Reading an antibody interface with SULAZ_1705

The surface this antibody Fv covers on the bacterial UPF0235 protein SULAZ_1705 spans two helical stretches, the loop between them, and neighbouring strands and loops. It mixes acidic and basic side chains with hydrophobic ones.

Target sequence: MRIKVKVKPGSSKNEVKKIEENFYEVRCTTIPEKGKANDKVIELMSEYLDVPKSRIKIIKGHSSREKEIEIE

Starting antibody: VH: QVQLVQSGAEVKKPGSSVKVSCKASGGTFSDSIDHWVRQAPGQGLEYLGYINEEIGLTNYNEKFKGRVTITADKSTSTAYMELSSLRSEDTAVYYCARKEMGEGEWKVEYWGQGTMVTVSS VL: DVVMTQSPLSLPVTLGQPASISCRSSQSDDGDDGDSRLYWFQQRPGQSPRRLIYKGGLHDSGVPDRFSGSGSGTDFTLKISRVEAEDVGVYYCMQNLHYQRTFGQGTKLEIK

Predicted structure:
């Protein structure tokens, strides 16, 4: 199953909002460093959806603020 | 506030199936995670599994994999738990619990009143 | 499977006195999440369970300040600073490590 995420790094708090069906906004306090921001996005989506991190994979947009995530 | 109302008590024979419903009312959230927990008479709580209604993902306790099916109807705000191949040790009160998805990390959790399922020959 | 072990299983307490319930996990919280996956539930006599504490120490809505959760790794504690009559019931810890939720066996809190 695939969802889209728009990331807002350097935010004042960590937060996930549903924008519309299968589209989420992820605010994270982590500064935009490639590997660290992606790990934080996976962590926040895991908590929000109550889904193990191992079932969450970024499949597109690894270096982009607009990402596509596959959930198995 | 949200109320979860479960279907009524059932008496079942070994080898049959039971399907318990859990209807939410009074809430405005469209997204939820529906958890199922049971409690045998005089015993503690035992987790069965969940459905994430947002993405349609289910996850079951390995002990019940193959016998438990959890589904949801988003249009009627109703979740279902079906347990097949019933045994006497499946006699328990079955609870649904619902986590409404909201902003941030604050998720509110509601519980149904419980459904007694008695399995007897 | 992760086994959660509660102690004591029966806890008689005098009104107004503190109470402490221990919960030990057979596996450490290795999840990299930074947050505890430890929860506490209360079940009053004849009622459905109610979540009290999530993520090891955060209060659910309407939970009195006299309840506090603490601990890390494998050892966790629920404390009630001053027990009231309404606190009678069974308390369960639960972990959600690797999304295989397991409950402790419960601690029955009674007023002496």
């Amino acid at each position: 199953m695939r969802i889209k995420v728009k990331v807002k790094p350097g935010s004042s708090k960590n937060e996930v909002k549903k924008i519309e069906e299968n589209f989420y906004e992820v605010r994270c306090t982590t500064i935009p460093e490639k590997g660290k921001a992606n790990d934080k996005v996976i962590e926040l989506m895991s908590e929000y959806l109550d889904v193990p991190k191992s079932r969450i994979k970024i499949i597109k947009g690894h270096s982009s603020r607009e990402k596509e995530i596959e959930i198995e | 506030q949200v109320q979860l109302v479960q279907s009524g008590a059932e008496v079942k024979k070994p080898g049959s199936s039971v399907k318990v419903s859990c209807k939410a009312s009074g809430g405005t959230f469209s997204d939820s995670i529906d958890h199922w927990v049971r409690q045998a008479p005089g015993q503690g709580l035992e987790y069965l599994g969940y459905i994430n209604e947002e993405i349609g993902l289910t996850n079951y306790n390995e002990k019940f994999k193959g016998r438990v099916t959890i589904t949801a109807d988003k249009s009627t705000s109703t979740a279902y738990m079906e347990l097949s191949s019933l045994r006497s040790e499946d006699t328990a009160v079955y609870y649904c619990a619902r986590k409404e998805m909201g902003e941030g990390e604050w998720k509110v959790e509601y519980w149904g009143q419980g459904t007694m399922v008695t399995v007897s020959s | 499977d992760v086994v959660m072990t509660q102690s004591p299983l029966s806890l008689p307490v005098t009104l107004g006195q503190p109470a402490s319930i221990s919960c030990r996990s057979s596996q450490s919280d290795d999840g990299d999440d930074g947050d505890s996956r430890l929860y506490w539930f209360q079940q009053r006599p004849g009622q459905s369970p109610r979540r009290l504490i999530y993520k090891g120490g955060l209060h659910d809505s309407g939970v009195p300040d006299r309840f506090s959760g603490s601990g890390s790794g494998t050892d966790f504690t629920l404390k009630i600073s001053r027990v009231e009559a309404e606190d009678v019931g069974v308390y369960y810890c639960m972990q959600n490590l690797h999304y295989q939720r397991t409950f402790g066996q419960g601690t029955k809190l009674e007023i002496k």

All structures and binding effects here are computed predictions, not measurements. Numbering runs sequentially along each chain, and antibody residues are marked heavy or light. Each variant is compared with the parent sequence, the best design up to that point.

Is the interaction with the target likely to be reinforced by heavy E54I?

Prediction: No, it is likely left as is, and the parent sequence stays. In CDR-H2, heavy Glu54 forms a salt bridge with target Lys18 and a hydrogen bond with Tyr24, though it lies near the like-charged Glu21. Isoleucine trades these for packing against target Leu49, and hydrogen bonds appear elsewhere. The gains and losses may roughly cancel.

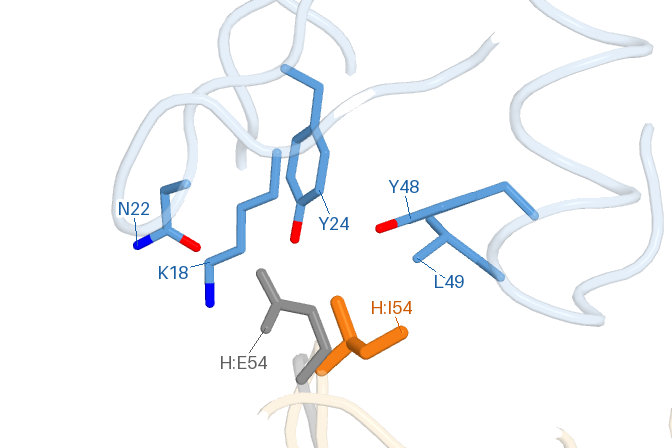
Heavy E54I, with the old side chain gray, the new one orange, and target residues including Lys18, Tyr24 and Leu49 blue. Throughout, dashed lines are the polar contacts of just the one model drawn; the description keeps to bonds found in a majority of the models.

If the parent sequence acquires heavy I55V, which direction does binding move?

Prediction: Probably nowhere, so isoleucine stays. Heavy Ile55 in CDR-H2 rests against target Met1, Leu49 and Ile71. The shorter valine loses Ile71 but keeps the others, apparently covering enough of this hydrophobic patch.

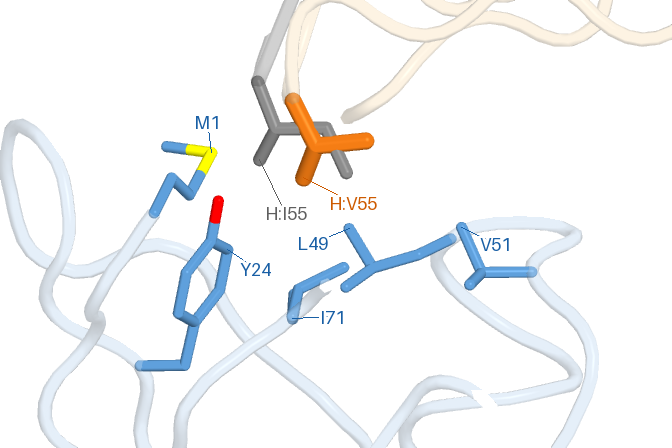
Heavy I55V beside target Met1, Leu49 and Ile71.

Should light D32T be avoided?

Prediction: Not necessarily; it looks neutral, though it is not adopted. Light Asp32 in CDR-L1 has no persistent target contact at this stage, and threonine only grazes target Glu43 and Lys53, so little is exchanged.

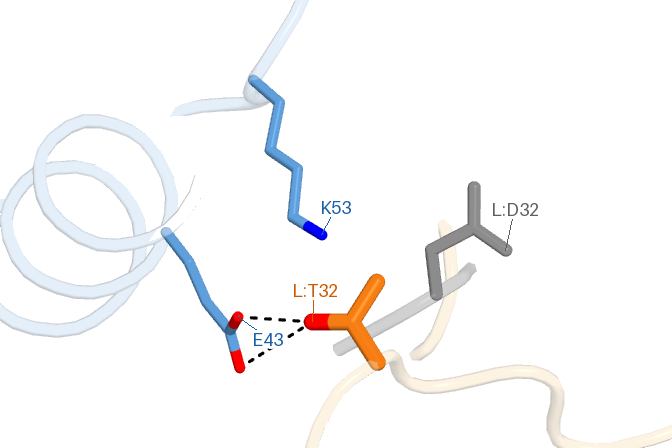
Light D32T near target Glu43 and Lys53.

Is heavy E54L + light D33N + light Y54H likely to reinforce the interaction?

Prediction: Yes, it likely does, and this variant becomes the parent sequence. Heavy Leu54 leaves target Lys18 and Tyr24 to lie against Tyr48 and Leu49. Light Asn33 in CDR-L1 gives up aspartate's faint contact with target Glu43 and Lys53, while light His54 in the framework now brushes target Glu47.

The antibody also shifts. Heavy His35 gains a hydrogen bond to target Asp50, heavy Lys99 gains one to the backbone of target Glu47, and light Tyr99 meets target Arg55, although light Lys55 loses its salt bridge to target Glu47. Because the substitutions arrive together, none can take the credit alone.

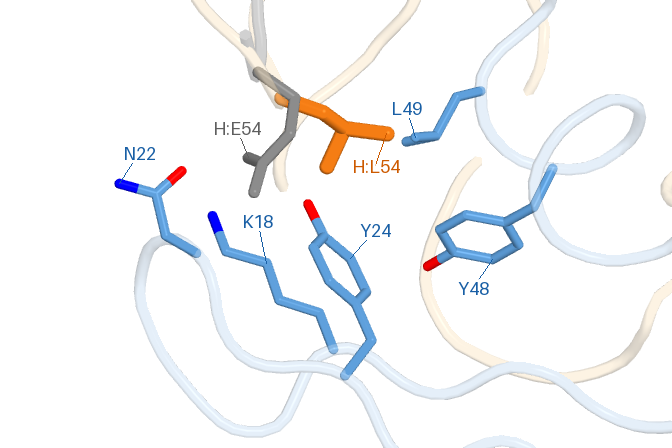
Heavy E54L among target Lys18, Tyr24, Tyr48 and Leu49.

Suppose the parent sequence acquires heavy G102T + heavy G104S + light L97T: where does binding go?

Prediction: It probably stays flat, and the parent sequence is retained. The heavy CDR-H3 glycines only skim the target around Tyr48, as light Leu97 in CDR-L3 does at target Pro52. Their replacements make no lasting contact, and the return of the light Lys55 salt bridge brings no evident net benefit.

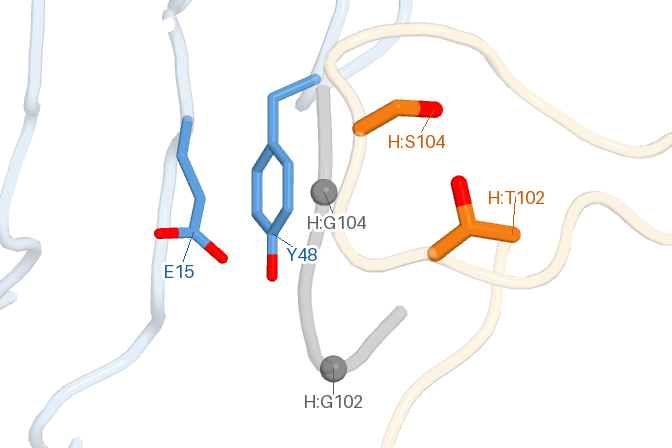
Heavy G102T + heavy G104S near target Glu15 and Tyr48.

Should heavy D31Y + heavy K99H + heavy G104M be avoided?

Prediction: Yes, binding is expected to drop, so the variant is set aside. Heavy Tyr31 in CDR-H1 replaces a salt bridge to target Lys18 with packing, and heavy Met104 reaches target Glu15. In CDR-H3, heavy Lys99 pairs with target Asp50 and bonds to the Glu47 backbone, whereas the shorter, mostly neutral histidine does neither. Lost charge pairs plausibly contribute, but the pose also moves and the effects cannot be separated.

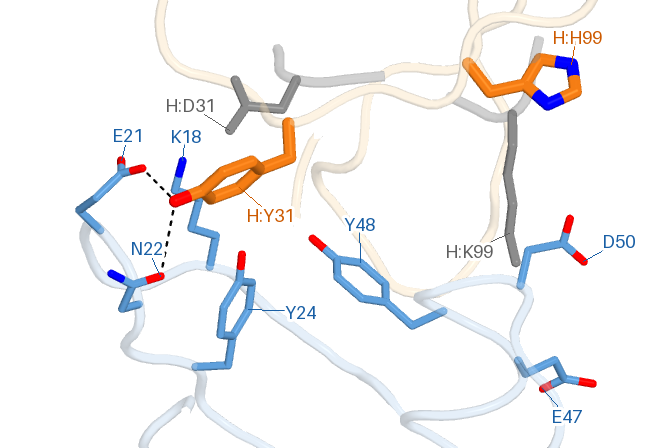
Heavy D31Y + heavy K99H with target residues including Lys18, Glu47 and Asp50.

Is the interaction likely to be reinforced by light R37A?

Prediction: Yes, likely reinforced, and alanine is carried forward. Light Arg37 in CDR-L1 makes only glancing contact with target Glu43, and alanine has no regular partner. Removing a bulky, charged side chain may help the neighbouring loops settle, but the contacts do not explain the gain.

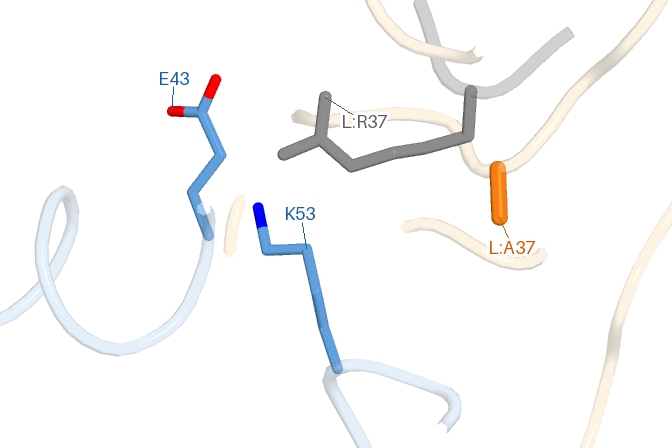
Light R37A near target Glu43 and Lys53.

If the parent sequence takes on light Y99E, which way does binding move?

Prediction: Sharply downward, most likely, so tyrosine stays. Light Tyr99 in CDR-L3 lies against target Val51, Pro52 and Arg55 and hydrogen-bonds to the Glu72 backbone. Glutamate offers only a salt bridge to target Arg55, which seems a poor exchange for the broad surface of an aromatic ring.

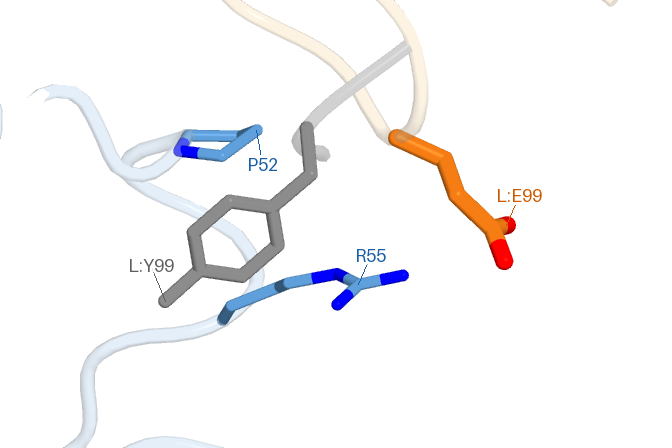
Light Y99E beside target Pro52 and Arg55, with the old binder laid onto the new pose.

Should light R101Y be avoided?

Prediction: Yes, modelled binding falls steeply, and arginine is kept. Light Arg101 in CDR-L3 forms a salt bridge with target Asp50, which tyrosine hardly reaches. Heavy Lys99 loses its own bridge to that aspartate too, suggesting that the substitution disturbs a shared arrangement of positive charges around the carboxylate.

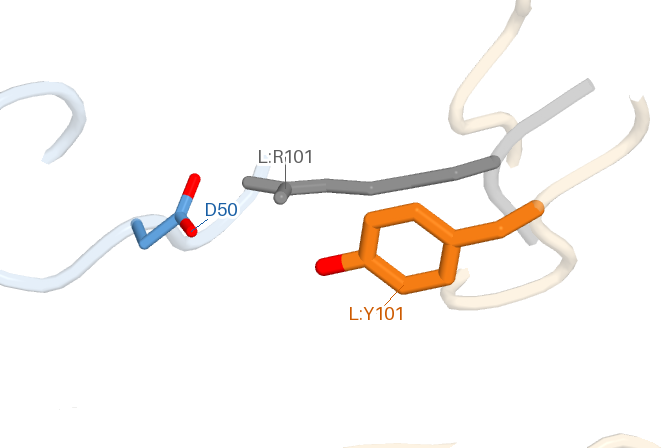
Light R101Y beside target Asp50.

Is heavy L54E likely to reinforce the interaction?

Prediction: Yes, it likely does, and the reversion enters the parent sequence. Heavy Leu54 touches only target Leu49 here. Glutamate keeps that contact and recovers the salt bridge to target Lys18 and the hydrogen bond to Tyr24, while heavy Met101 adds a backbone hydrogen bond to target Tyr48.

In the starting design, where isoleucine does about as well, glutamate lacks the Leu49 contact, so its advantage here may come from combining packing with polar bonds. The result also suggests that the earlier gain with heavy E54L owes more to the accompanying light substitutions.

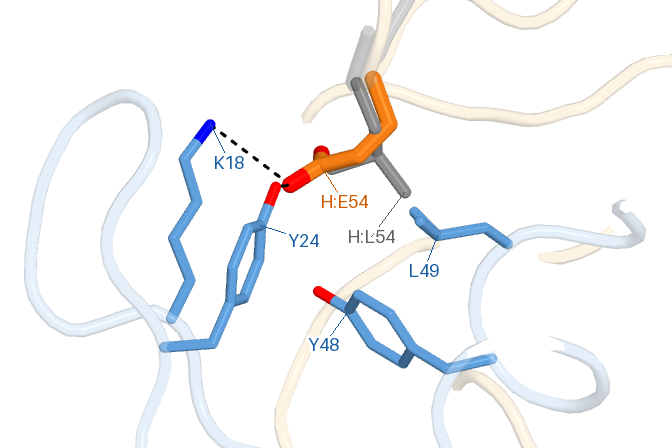
Heavy L54E among target Lys18, Tyr24, Tyr48 and Leu49.

Imagine the parent sequence with heavy K99R: which direction does binding take?

Prediction: Far downward, most likely, so lysine remains. Arginine preserves the hydrogen bonds to the backbone of target Glu47 and Tyr48, but leans on Tyr48 and no longer pairs with Asp50. Positive charge alone appears insufficient, and lysine's slimmer tip probably fits where the broad guanidinium group does not.

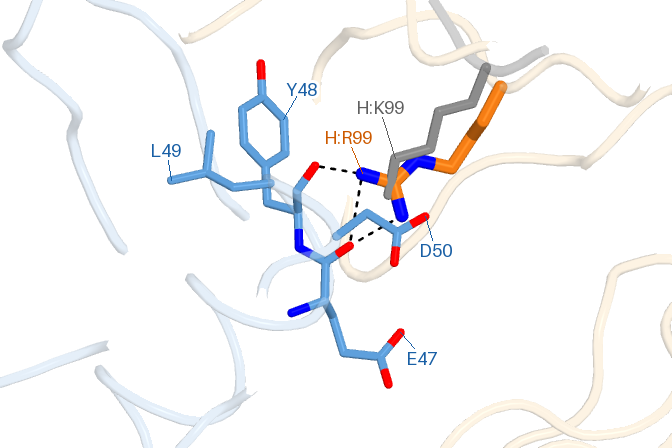
Heavy K99R with target Glu47, Tyr48, Leu49 and Asp50.

Should heavy K107E be avoided?

Prediction: Yes, a large drop is expected, and the variant is discarded. Heavy Lys107 in CDR-H3 donates a hydrogen bond to the backbone of target Asn14, which a glutamate side chain cannot do. The variant cannot be placed reliably on the target, however, so blaming that bond or the charge reversal remains tentative.

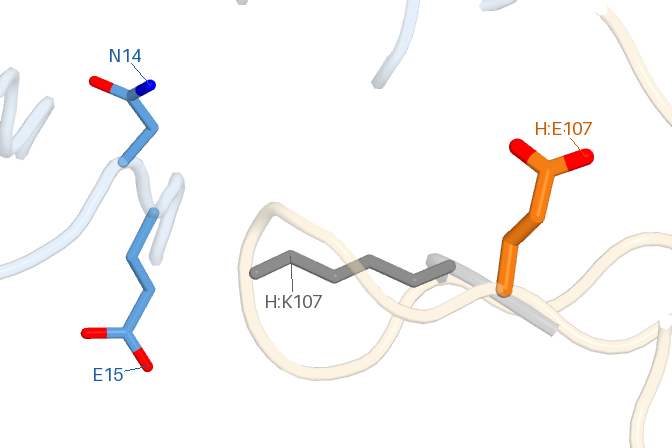
Heavy K107E near target Asn14 and Glu15.

Is the interaction likely to be reinforced by heavy L57F + heavy G102D + heavy E103I?

Prediction: No, it is likely undermined severely, and none is adopted. Heavy Leu57 in CDR-H2 and heavy Gly102 have no stable target partners. Heavy Phe57 now meets target Val51, Pro52 and Arg55, and heavy Asp102 grazes target Glu47 and Tyr48. Heavy Ile103 exchanges glutamate's contacts with target Glu15 and Lys17 for a wider patch including Glu15, Val16, Leu44 and Tyr48. Yet the antibody moves and heavy His35 lets go of target Asp50, so the extra packing may cost the existing fit.

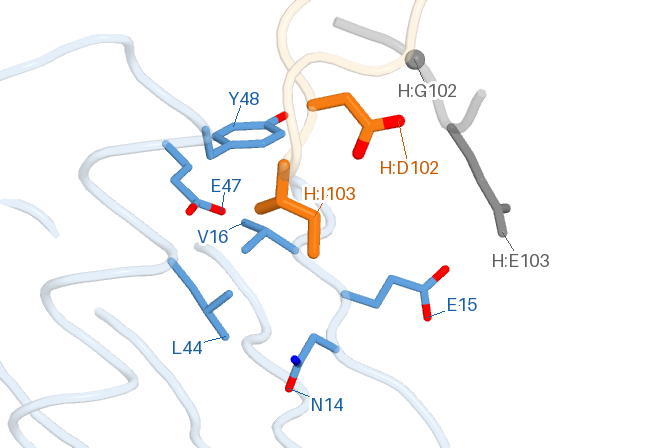
Heavy G102D + heavy E103I near target Glu15, Val16, Leu44, Glu47 and Tyr48, with the old binder laid onto the new pose.

If the parent sequence acquires light Y39H, where does binding head?

Prediction: Steeply downward, most likely, so tyrosine is retained. Light Tyr39 in CDR-L1 only brushes target Glu47, and histidine makes no sustained contact. Elsewhere, heavy Lys99 and heavy Met101 lose hydrogen bonds to target Tyr48, and heavy His35 loses packing against target Asp50. The tyrosine may therefore act indirectly, supporting the heavy loops.

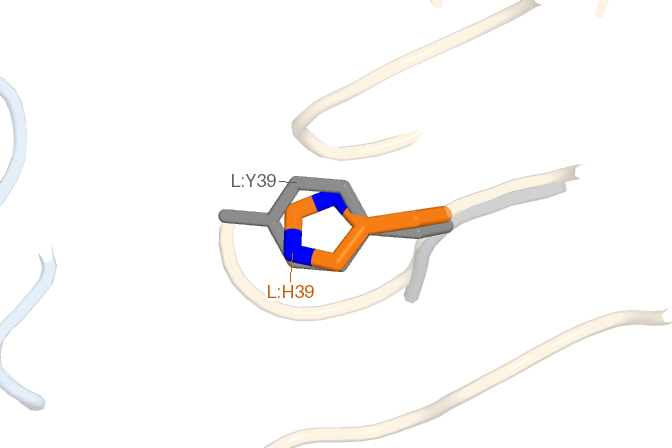
Light Y39H, with the old binder laid onto the new pose and no target residue close enough to draw.

Should heavy L57F on its own be avoided?

Prediction: Yes, computed binding drops greatly, and leucine stays. Unlike leucine, phenylalanine presses against target Val51, Arg55 and Ile71. The pose changes, costing the packing of heavy His35 on target Asp50 and of heavy Glu54 on target Leu49, along with the bond from heavy Lys99 to target Glu47. The ring may act as a wedge.

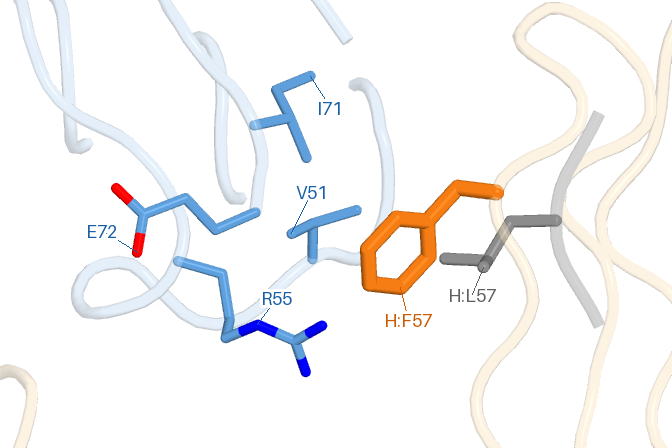
Heavy L57F beside target Val51, Arg55, Ile71 and Glu72.

Is heavy G102D alone likely to reinforce the interaction?

Prediction: No, it likely undermines it badly, and glycine is kept. Heavy Gly102 has no consistent target contact, and the variant yields no dependable bound structure, so contacts cannot settle the cause. Threonine is tolerated here in an earlier combination, hinting that the trouble is aspartate's charge near an acidic surface more than the loss of glycine.

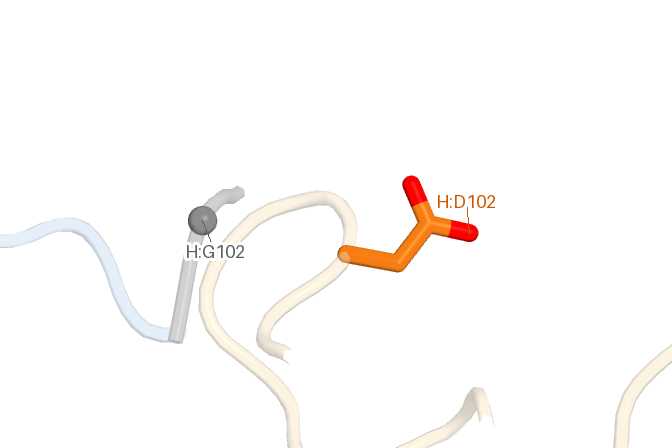
Heavy G102D, with the variant laid onto the earlier design's pose and no target residue close enough to draw.

The best design overall carries light D33N + light R37A + light Y54H, with the heavy chain back at its starting sequence. It is predicted to bind far better than the starting antibody, and its interface is modelled with confidence.

Final antibody: VH: QVQLVQSGAEVKKPGSSVKVSCKASGGTFSDSIDHWVRQAPGQGLEYLGYINEEIGLTNYNEKFKGRVTITADKSTSTAYMELSSLRSEDTAVYYCARKEMGEGEWKVEYWGQGTMVTVSS VL: DVVMTQSPLSLPVTLGQPASISCRSSQSDDGDNGDSALYWFQQRPGQSPRRLIHKGGLHDSGVPDRFSGSGSGTDFTLKISRVEAEDVGVYYCMQNLHYQRTFGQGTKLEIK

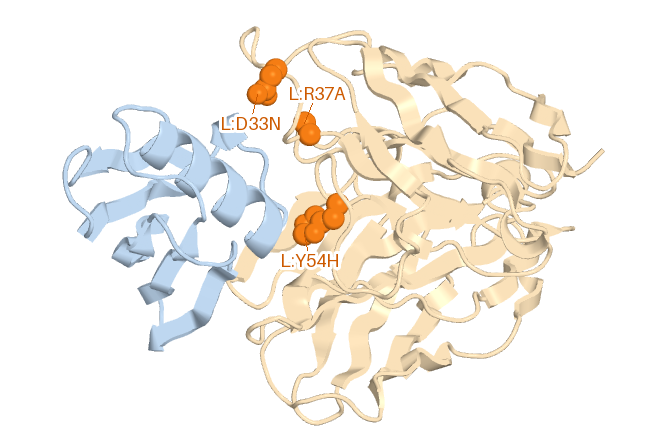
The whole final complex, with the target pale blue, the binder pale orange, and side chains that differ from the start as orange spheres.

What, then, does this target want from a binder? The predictions favor surrounding target Asp50 with well-placed partners: salt bridges from heavy Lys99 and light Arg101, and hydrogen bonds from heavy His35 and heavy Tyr50. They favor an aromatic light Tyr99 over target Val51, Pro52 and Arg55, and an aliphatic isoleucine or valine at heavy position 55 against target Met1 and Leu49. In the final setting, heavy Glu54 suits target Lys18 and Tyr24, and heavy Lys107 supplies a donor for the backbone of target Asn14.

At the margins, the predictions favor a small alanine at light position 37, light Asn33 and light His54 taken together, and retaining light Tyr39. They argue against phenylalanine at heavy position 57, aspartate at heavy 102, glutamate at heavy 107, and even arginine at heavy 99. Added contact is not expected to help when it loosens the arrangement around target Asp50.